Shaping an Antibody Fv to Bind Tubulin-Specific Chaperone A

The target, tubulin-specific chaperone A from Araneus ventricosus, is represented by this sequence: MTEDTGVLIKRKRAALRTVVIKYIQQLEKELKKNEPDDGEVEALLEHLSEKFESLNVVDRECENLYKPEEIDKELEVAEQ

The starting antibody Fv has these heavy and light variable domains: VH: EVQLVESGGGLVKPGGSLKLSCAASGFTNNFNIESWVRQTPEKRLEWVAMIFLDGIFKYYPDSVKGRFTISRDNAKNTLYLQMSSLRSEDTAMYYCARAKSVSKPIYWGQGTLVTVSA VL: DIQMTQSPASQSASLGESVTITCLASQTIRNRLAWYQQKPGKSPQLLIYAGSNRADGVPSRFSGSGSGTKFSFKISSLQAEDFVSYYCQQRSYTSGTFGGGTKLEIK

Predicted starting complex, target first:
């Protein structure tokens, strides 16, 4: 795993979180209307579902970058 | 199979508190709309709480606002209703209900009875 | 607040007849309306969702129509098990108001 790969994965995660926050803010604004548009609410929820799925994948990728047990094991093998 | 099971009902004195639970199985989407609905002794059906998007949005009618709190535990796939400052008019059969969206089928539990009496 | 006015509160009819129950919303709810049947001692059972869609396993003698503010629910060819209570519910992401109910009684 290279440092450039880890930086790109973390930047993707940050960008996805920003988009999720934006959709949540848009959804909150729509829900505060006197007559919320049902189609807009459904569309925002579909986008959020897709982005949450993408974020889960990226979070697992980040977890795999930093498994200290596996890193320590690799260093142990390399010293032999 | 979709299944919702309520629990935690019982007899409580006015001013008391009670926490209802609703265990769900057969649902796989964390963005489901979930709600608590009660049926009074007069057979009126009243929604009392709504939650979606993992608790980011919660809504209550004025009759219970400030006294009832809806919440969920995603790991347990369980919905809760914390009731406080209970009144005799809160006596009802309490149901949980779940749907994927407002335009999709709604699934109901069997209910749990709450009686508020001196 | 969205108010739902359901009529009639009670209705008598004979086996094989048809009945229609009406719900009026205080403001447009587009097609966000559900109809329920409730048998004594049981939880409400969904019959119609989104104004006109029959839930799985619901006989075709049950139908729903309407949009905006006026909705109708029809039972054709009434059978003995149909003489129970019926409710409408408006469904939104911020509320879920019910109509007052209709008790259907056999003549």
């Amino acid at each position: 795993m290279t440092e450039d790969t880890g930086v790109l994965i973390k930047r993707k995660r940050a960008a996805l979180r920003t988009v999720v926050i934006k959709y949540i803010q848009q959804l909150e604004k729509e829900l505060k209307k006197n007559e919320p548009d049902d189609g807009e609410v459904e569309a925002l929820l579909e986008h959020l579902s897709e982005k949450f799925e993408s974020l889960n994948v990226v979070d697992r990728e980040c977890e795999n970058l930093y498994k200290p047990e596996e890193i320590d094991k690799e260093l142990e093998v390399a010293e032999q | 199979e979709v299944q919702l099971v309520e629990s935690g009902g019982g007899l409580v004195k006015p001013g008391g508190s009670l926490k209802l639970s609703c265990a769900a199985s057969g649902f796989t989407n964390n963005f489901n709309i979930e709600s608590w609905v009660r049926q009074t002794p007069e057979k009126r059906l009243e929604w009392v709480a709504m939650i979606f998007l993992d608790g980011i949005f919660k809504y209550y009618p004025d009759s219970v606002k400030g006294r009832f709190t809806i919440s969920r535990d995603n790991a347990k796939n369980t919905l809760y209703l914390q009731m406080s400052s209970l009144r005799s008019e809160d006596t009802a059969m309490y149901y949980c209900a779940r749907a994927k969206s407002v335009s999709k089928p709604i699934y109901w539990g069997q209910g749990t009875l709450v009686t508020v009496s001196a | 607040d969205i108010q739902m006015t359901q009529s009639p509160a009670s209705q008598s009819a004979s086996l094989g007849e048809s009945v229609t129950i009406t719900c009026l919303a205080s403001q447009t709810i587009r097609n966000r309306l559900a109809w329920y049947q409730q048998k004594p001692g049981k939880s409400p059972q969904l019959l119609i969702y989104a104004g006109s869609n029959r839930a799985d396993g619901v006989p075709s003698r049950f139908s729903g129509s309407g949009s905006g503010t006026k909705f109708s629910f029809k039972i054709s060819s009434l059978q003995a098990e149909d003489f129970v209570s019926y409710y409408c519910q408006q469904r939104s992401y911020t509320s879920g108001t019910f109509g007052g109910g209709t008790k259907l009684e056999i003549k």

The site is mostly helical. Target Ile24, Leu27, Leu31, Val41, Leu45, Leu48 and Phe52 supply nonpolar surface, accompanied by acidic Glu28, Asp38 and Glu42, polar Ser49, and a loop bearing Glu35 and Pro36. Binder residues are labelled heavy or light and numbered sequentially along each chain. All structures and binding changes here are computed, not measured. The starting design cannot be placed on the target with confidence.

1. The model estimates that heavy Phe57Arg + heavy Ser101Gly + light Arg32Tyr + light Tyr93Ser diminishes binding relative to the start. Neither design has a reliable pose, so contacts cannot explain the loss. The mutations are dropped.

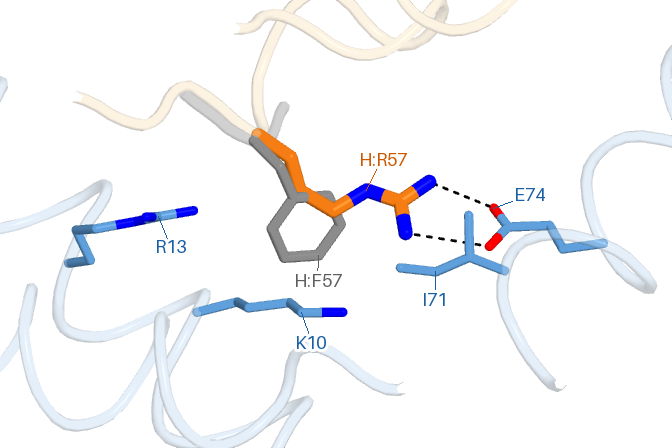
Heavy Phe57Arg, with the old binder laid onto the new pose, is shown with the old side chain gray, the new one orange, and target Lys10, Arg13, Ile71 and Glu74 blue. In every panel, a dashed line is a polar contact in that particular model; a bond that most other predictions lack is treated as absent in the text.

2. Adding heavy Ile56Phe + heavy Tyr59Phe should leave binding about the same. These CDR-H2 positions now have definable contacts, heavy Phe56 against target Ile24 and Phe52, and heavy Phe59 against target Leu31. The rings suit that nonpolar surface but bring no clear advantage, so the start is retained.

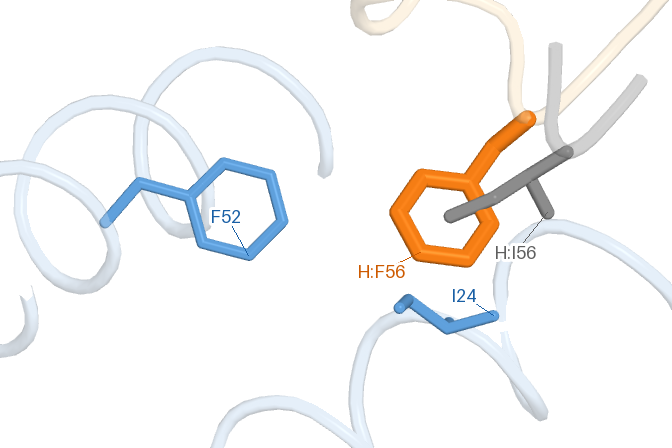
Heavy Ile56Phe appears with target Ile24 and Phe52.

3. For heavy Ile56Val + light Arg30Thr, the predicted result is parity with the start. The small, nonpolar valine rests on target Ile24, while the threonine in CDR-L1 finds no lasting partner. Neither is kept.

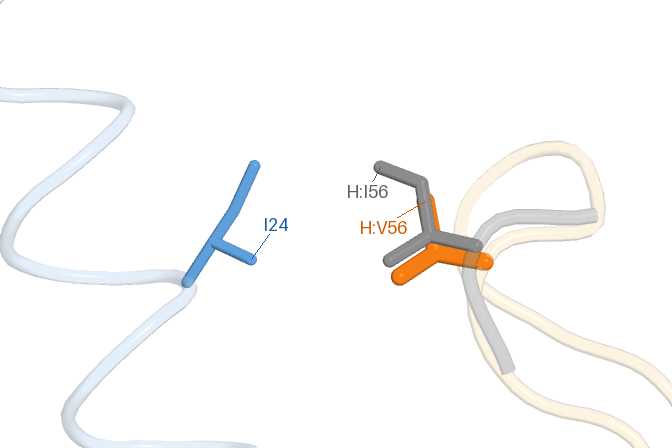
Heavy Ile56Val is drawn with target Ile24.

4. The takeaway for heavy Ser103Lys + light Thr28Ala is that predicted binding holds steady. The CDR-H3 lysine forms a salt bridge with target Asp38, and the CDR-L1 alanine grazes target Glu35. Matching charges does not guarantee a gain, and the start remains the best design so far.

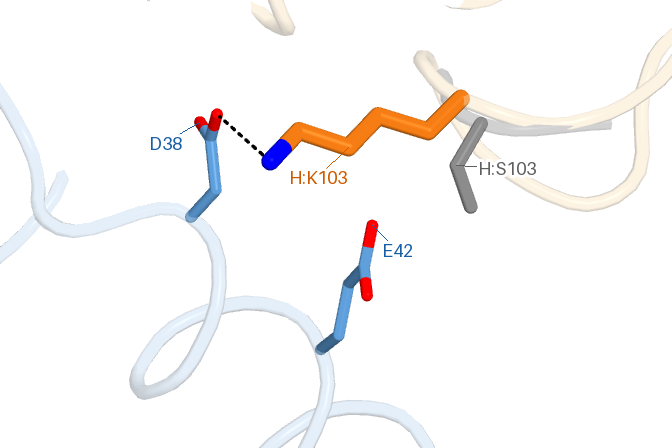
Heavy Ser103Lys is shown with target Asp38 and Glu42.

5. The model estimates that heavy Phe31Met + light Tyr93Trp boosts binding. Where the pose was uncertain, the CDR-L3 tryptophan now lies against target Leu31, Val41, Glu42 and Leu45 and hydrogen-bonds to Asp38. An indole offers both a broad nonpolar face and a hydrogen-bond donor, which suits this mixed surface. The CDR-H1 methionine makes no stable contact, so tryptophan is the likelier contributor, although the pair does not isolate it. Both are carried forward.

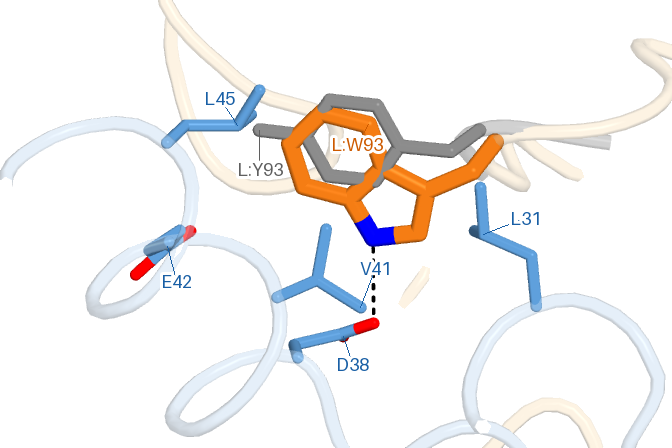
Light Tyr93Trp appears with target Leu31, Asp38, Val41, Glu42 and Leu45.

6. Introducing heavy Ser101Gly + light Arg30Lys + light Gly51Ala + light Trp93Tyr should make binding weaker. In CDR-H3, glycine loses the serine's hydrogen bond to target Glu42. The lysine only brushes target Asp38, whereas arginine bonded to the backbone of Glu35 and Pro36. Tyrosine bonds to target Glu42 but gives up Leu31 and Asp38, and light position 51 in CDR-L2 stays uninvolved. Elsewhere, heavy Met31 gains target Ser49 and Phe52, while heavy Leu53 loses target Leu45. The losses apparently outweigh the gains, and the set is dropped.

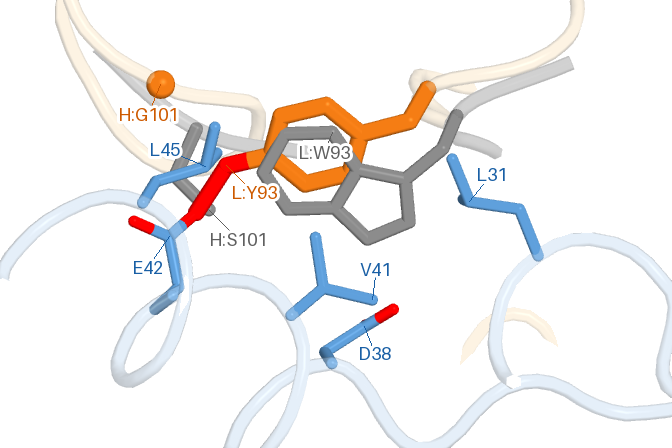
Light Trp93Tyr and heavy Ser101Gly are drawn with target Leu31, Asp38, Val41, Glu42 and Leu45.

7. For heavy Leu53Ile + heavy Phe57Leu + heavy Tyr59Arg + heavy Ser101Asn, the computed result is a loss relative to the best design so far. Previously, heavy Leu53 in CDR-H2 met target Leu45, Leu48 and Phe52, and heavy Phe57 covered target Leu27, Glu28 and Leu31. Heavy Tyr59 skimmed target Leu31, and heavy Ser101 bonded to target Glu42. The variant has no dependable pose and is discarded. Disturbed nonpolar packing is a plausible cause, but no single mutation can be blamed.

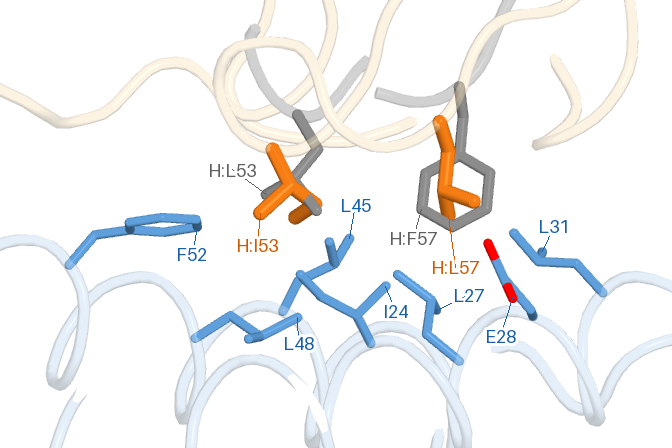
Heavy Leu53Ile and heavy Phe57Leu appear with target Ile24, Leu27, Glu28, Leu31, Leu45, Leu48 and Phe52.

8. The takeaway for heavy Tyr59Arg + light Arg30Met is that predicted binding deteriorates. Methionine cannot donate arginine's side-chain hydrogen bonds to the target loop at Glu35 and Pro36, and heavy Arg59 puts a charge where tyrosine bordered target Leu31. Either could matter, but the new pose is too uncertain to tell. Neither is kept.

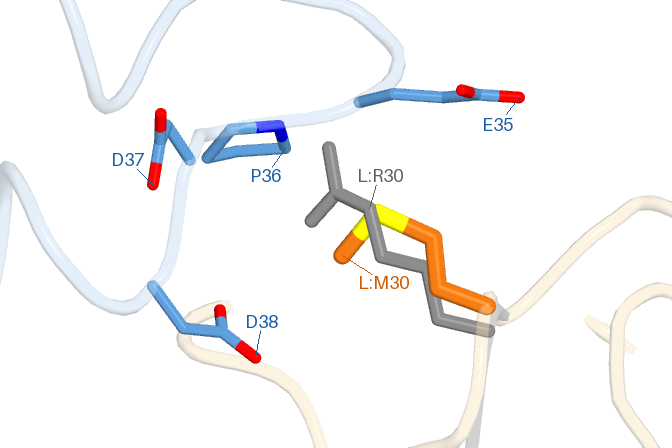
Light Arg30Met is shown with target Glu35, Pro36, Asp37 and Asp38.

9. The model estimates that heavy Ile56Pro + light Arg30Ile diminishes binding. The pose is again unresolved. Proline restricts the backbone and may distort CDR-H2 where heavy Ile56 met target Ile24 and Phe52, while light position 30 again loses its donor side chain. The pair is set aside.

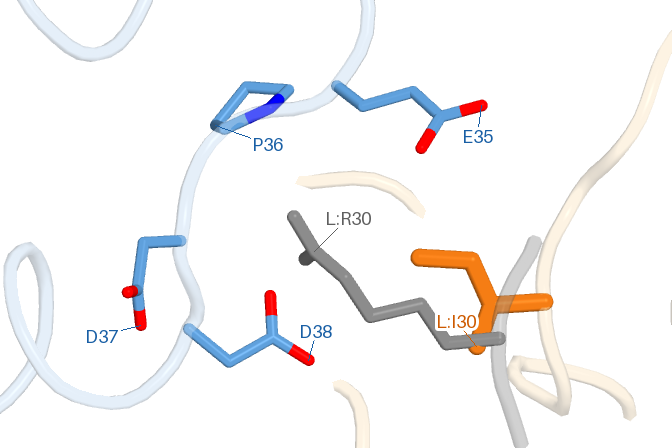
Light Arg30Ile is drawn with target Glu35, Pro36, Asp37 and Asp38.

10. Adding heavy Met31Asn + light Arg30Lys should make binding tighter. Unlike the methionine, the asparagine engages target Leu45, touching it and hydrogen-bonding to its backbone. The lysine keeps the contact with target Glu35 and the backbone bond to Pro36, though not the bond to Glu35. The new CDR-H1 attachment may account for the gain, and the lysine looks less likely to have caused the loss in variant 6. Both mutations are carried forward.

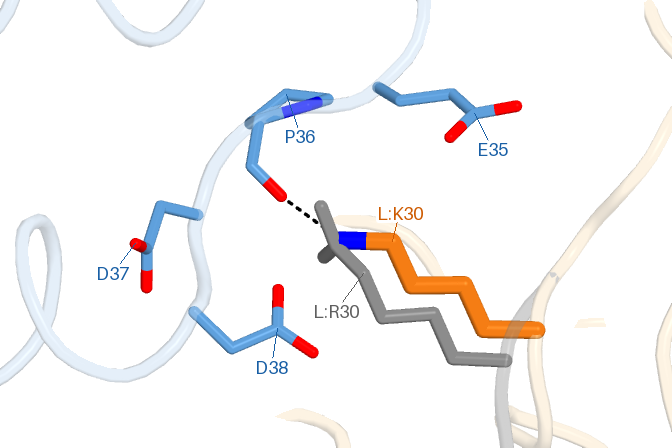
Light Arg30Lys appears with target Glu35, Pro36, Asp37 and Asp38.

11. For heavy Ile56Phe + light Gly51Ala, the modelled result is parity with the best design so far. The phenylalanine contacts target Ile24, whereas isoleucine also reached target Phe52, and light position 51 still has no steady partner. The extra bulk buys nothing evident and is not retained.

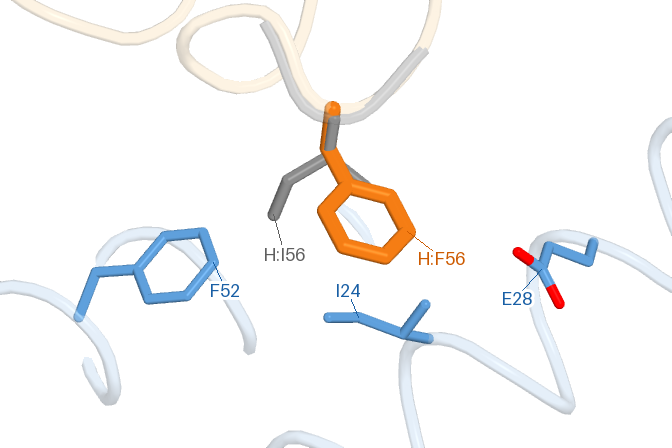
Heavy Ile56Phe is shown with target Ile24, Glu28 and Phe52.

12. The takeaway for heavy Leu53Tyr + heavy Asp54Gly is that predicted binding deteriorates. The leucine's packing against target Leu45, Leu48 and Phe52 disappears, as does the aspartate's marginal contact with target Phe52. Tyrosine may be too large for this spot, and glycine may loosen CDR-H2. Both are dropped.

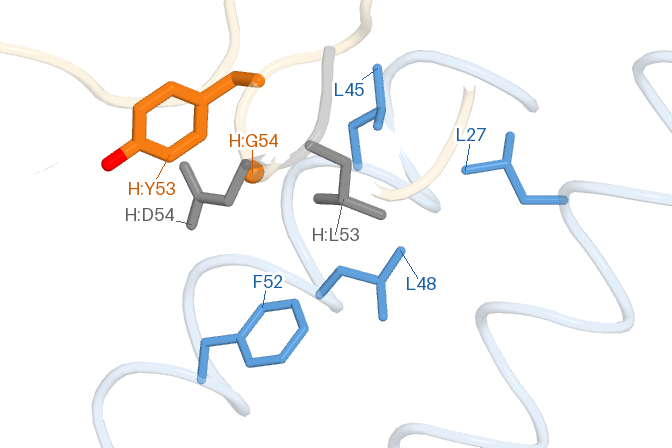
Heavy Leu53Tyr and heavy Asp54Gly appear with target Leu27, Leu45, Leu48 and Phe52.

13. The model estimates that heavy Phe52Pro + heavy Leu53Gly greatly diminishes binding. Heavy Phe52 had rested on target Leu31 and Leu45, next to the patch covered by heavy Leu53. The variant has no trustworthy pose, perhaps because it strips away nonpolar surface while changing the loop's backbone preferences. It is discarded.

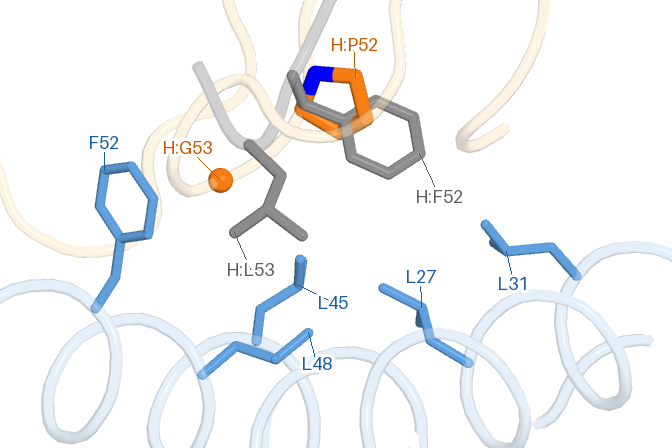
Heavy Leu53Gly and heavy Phe52Pro are drawn with target Leu27, Leu31, Leu45, Leu48 and Phe52.

14. Adding heavy Asn31Phe + heavy Ser101Tyr should make little difference to binding. The phenylalanine trades the backbone bond to target Leu45 for contact with Ser49. The tyrosine loses the hydrogen bond to target Glu42 but lies against Glu42 and Leu45 and bonds to Glu46. These exchanges seem to cancel, and neither is kept.

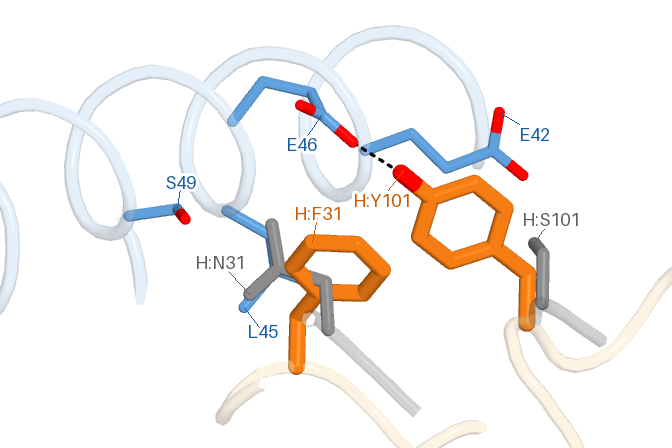
Heavy Ser101Tyr and heavy Asn31Phe appear with target Glu42, Leu45, Glu46 and Ser49.

15. For heavy Phe52Leu + heavy Leu53Asp, the predicted result is a large loss relative to the best design so far. Packing against target Leu31, Leu45, Leu48 and Phe52 gives way to an uncertain pose. Burying a carboxylate among nonpolar side chains is costly, which makes the aspartate a reasonable suspect. The pair is dropped.

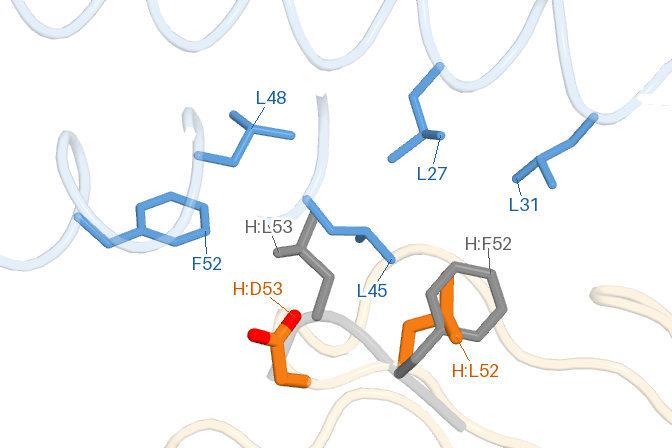
Heavy Leu53Asp and heavy Phe52Leu, laid onto the earlier design's pose, are shown with target Leu27, Leu31, Leu45, Leu48 and Phe52.

16. The takeaway for heavy Phe52Leu + heavy Leu53Ala + heavy Asp54Asn + heavy Ile56Phe is that predicted binding improves. The smaller heavy Leu52 and Ala53 only skim the nonpolar patch, but neutral heavy Asn54 settles against target Phe52, which aspartate hardly reached. Heavy Phe56 maintains contact with target Ile24 and Phe52. Elsewhere, heavy Phe57 gains target Ile24, and light Trp93 adds packing against target Asp38. Smaller side chains may let their neighbors seat more closely, although no mutation is isolated. Since heavy Leu52 is tolerated here, the aspartate looks more responsible for the loss in variant 15. All four are kept.

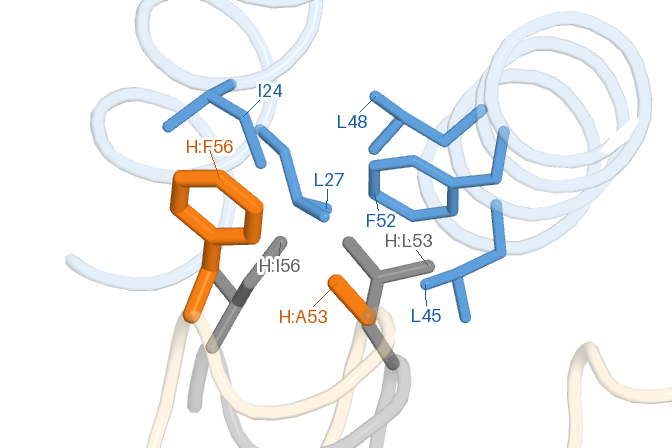
Heavy Leu53Ala and heavy Ile56Phe appear with target Ile24, Leu27, Leu45, Leu48 and Phe52.

Variant 16 is the best overall and is predicted to bind far better than the start, with moderate confidence in its interface. Its sequence is: VH: EVQLVESGGGLVKPGGSLKLSCAASGFTNNNNIESWVRQTPEKRLEWVAMILANGFFKYYPDSVKGRFTISRDNAKNTLYLQMSSLRSEDTAMYYCARAKSVSKPIYWGQGTLVTVSA VL: DIQMTQSPASQSASLGESVTITCLASQTIKNRLAWYQQKPGKSPQLLIYAGSNRADGVPSRFSGSGSGTKFSFKISSLQAEDFVSYYCQQRSWTSGTFGGGTKLEIK

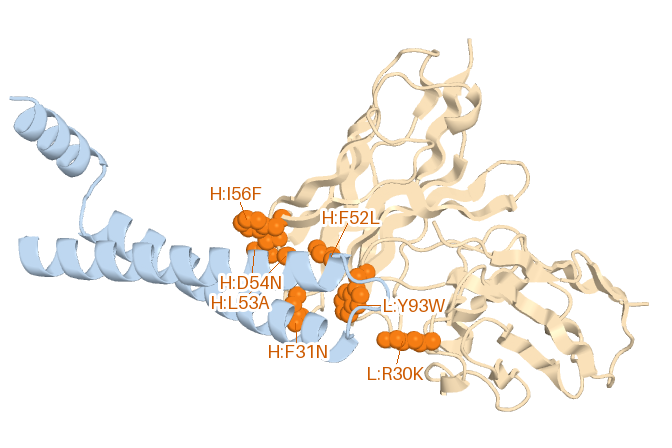
The final complex shows the target in pale blue and the binder in pale orange, with side chains that differ from the start as orange spheres.

The predictions favor a binder that covers this target's nonpolar helical surface with aromatic rings. Light Trp93 spans target Leu31, Val41 and Leu45 while bonding to Asp38, and heavy Phe56 and Phe57 together cover target Ile24, Leu27, Leu31 and Phe52. Context matters: heavy Phe56 accompanies a gain only alongside heavy Leu52, Ala53 and the neutral Asn54.

Around this core, the predictions favor polar partners. These are asparagine at heavy 31 against target Leu45, a hydroxyl at heavy 101 near target Glu42, and lysine or arginine at light 30 for the backbone of target Pro36. Target Asp38 also receives a salt bridge from light Arg32 and packing from heavy Val102.

The choices to avoid, each seen only in combination with other mutations, are aspartate, glycine or bulky tyrosine at heavy 53, proline at heavy 52 or 56, arginine at heavy 59, glycine at heavy 101, nonpolar side chains at light 30, and loss of the ring at heavy 57.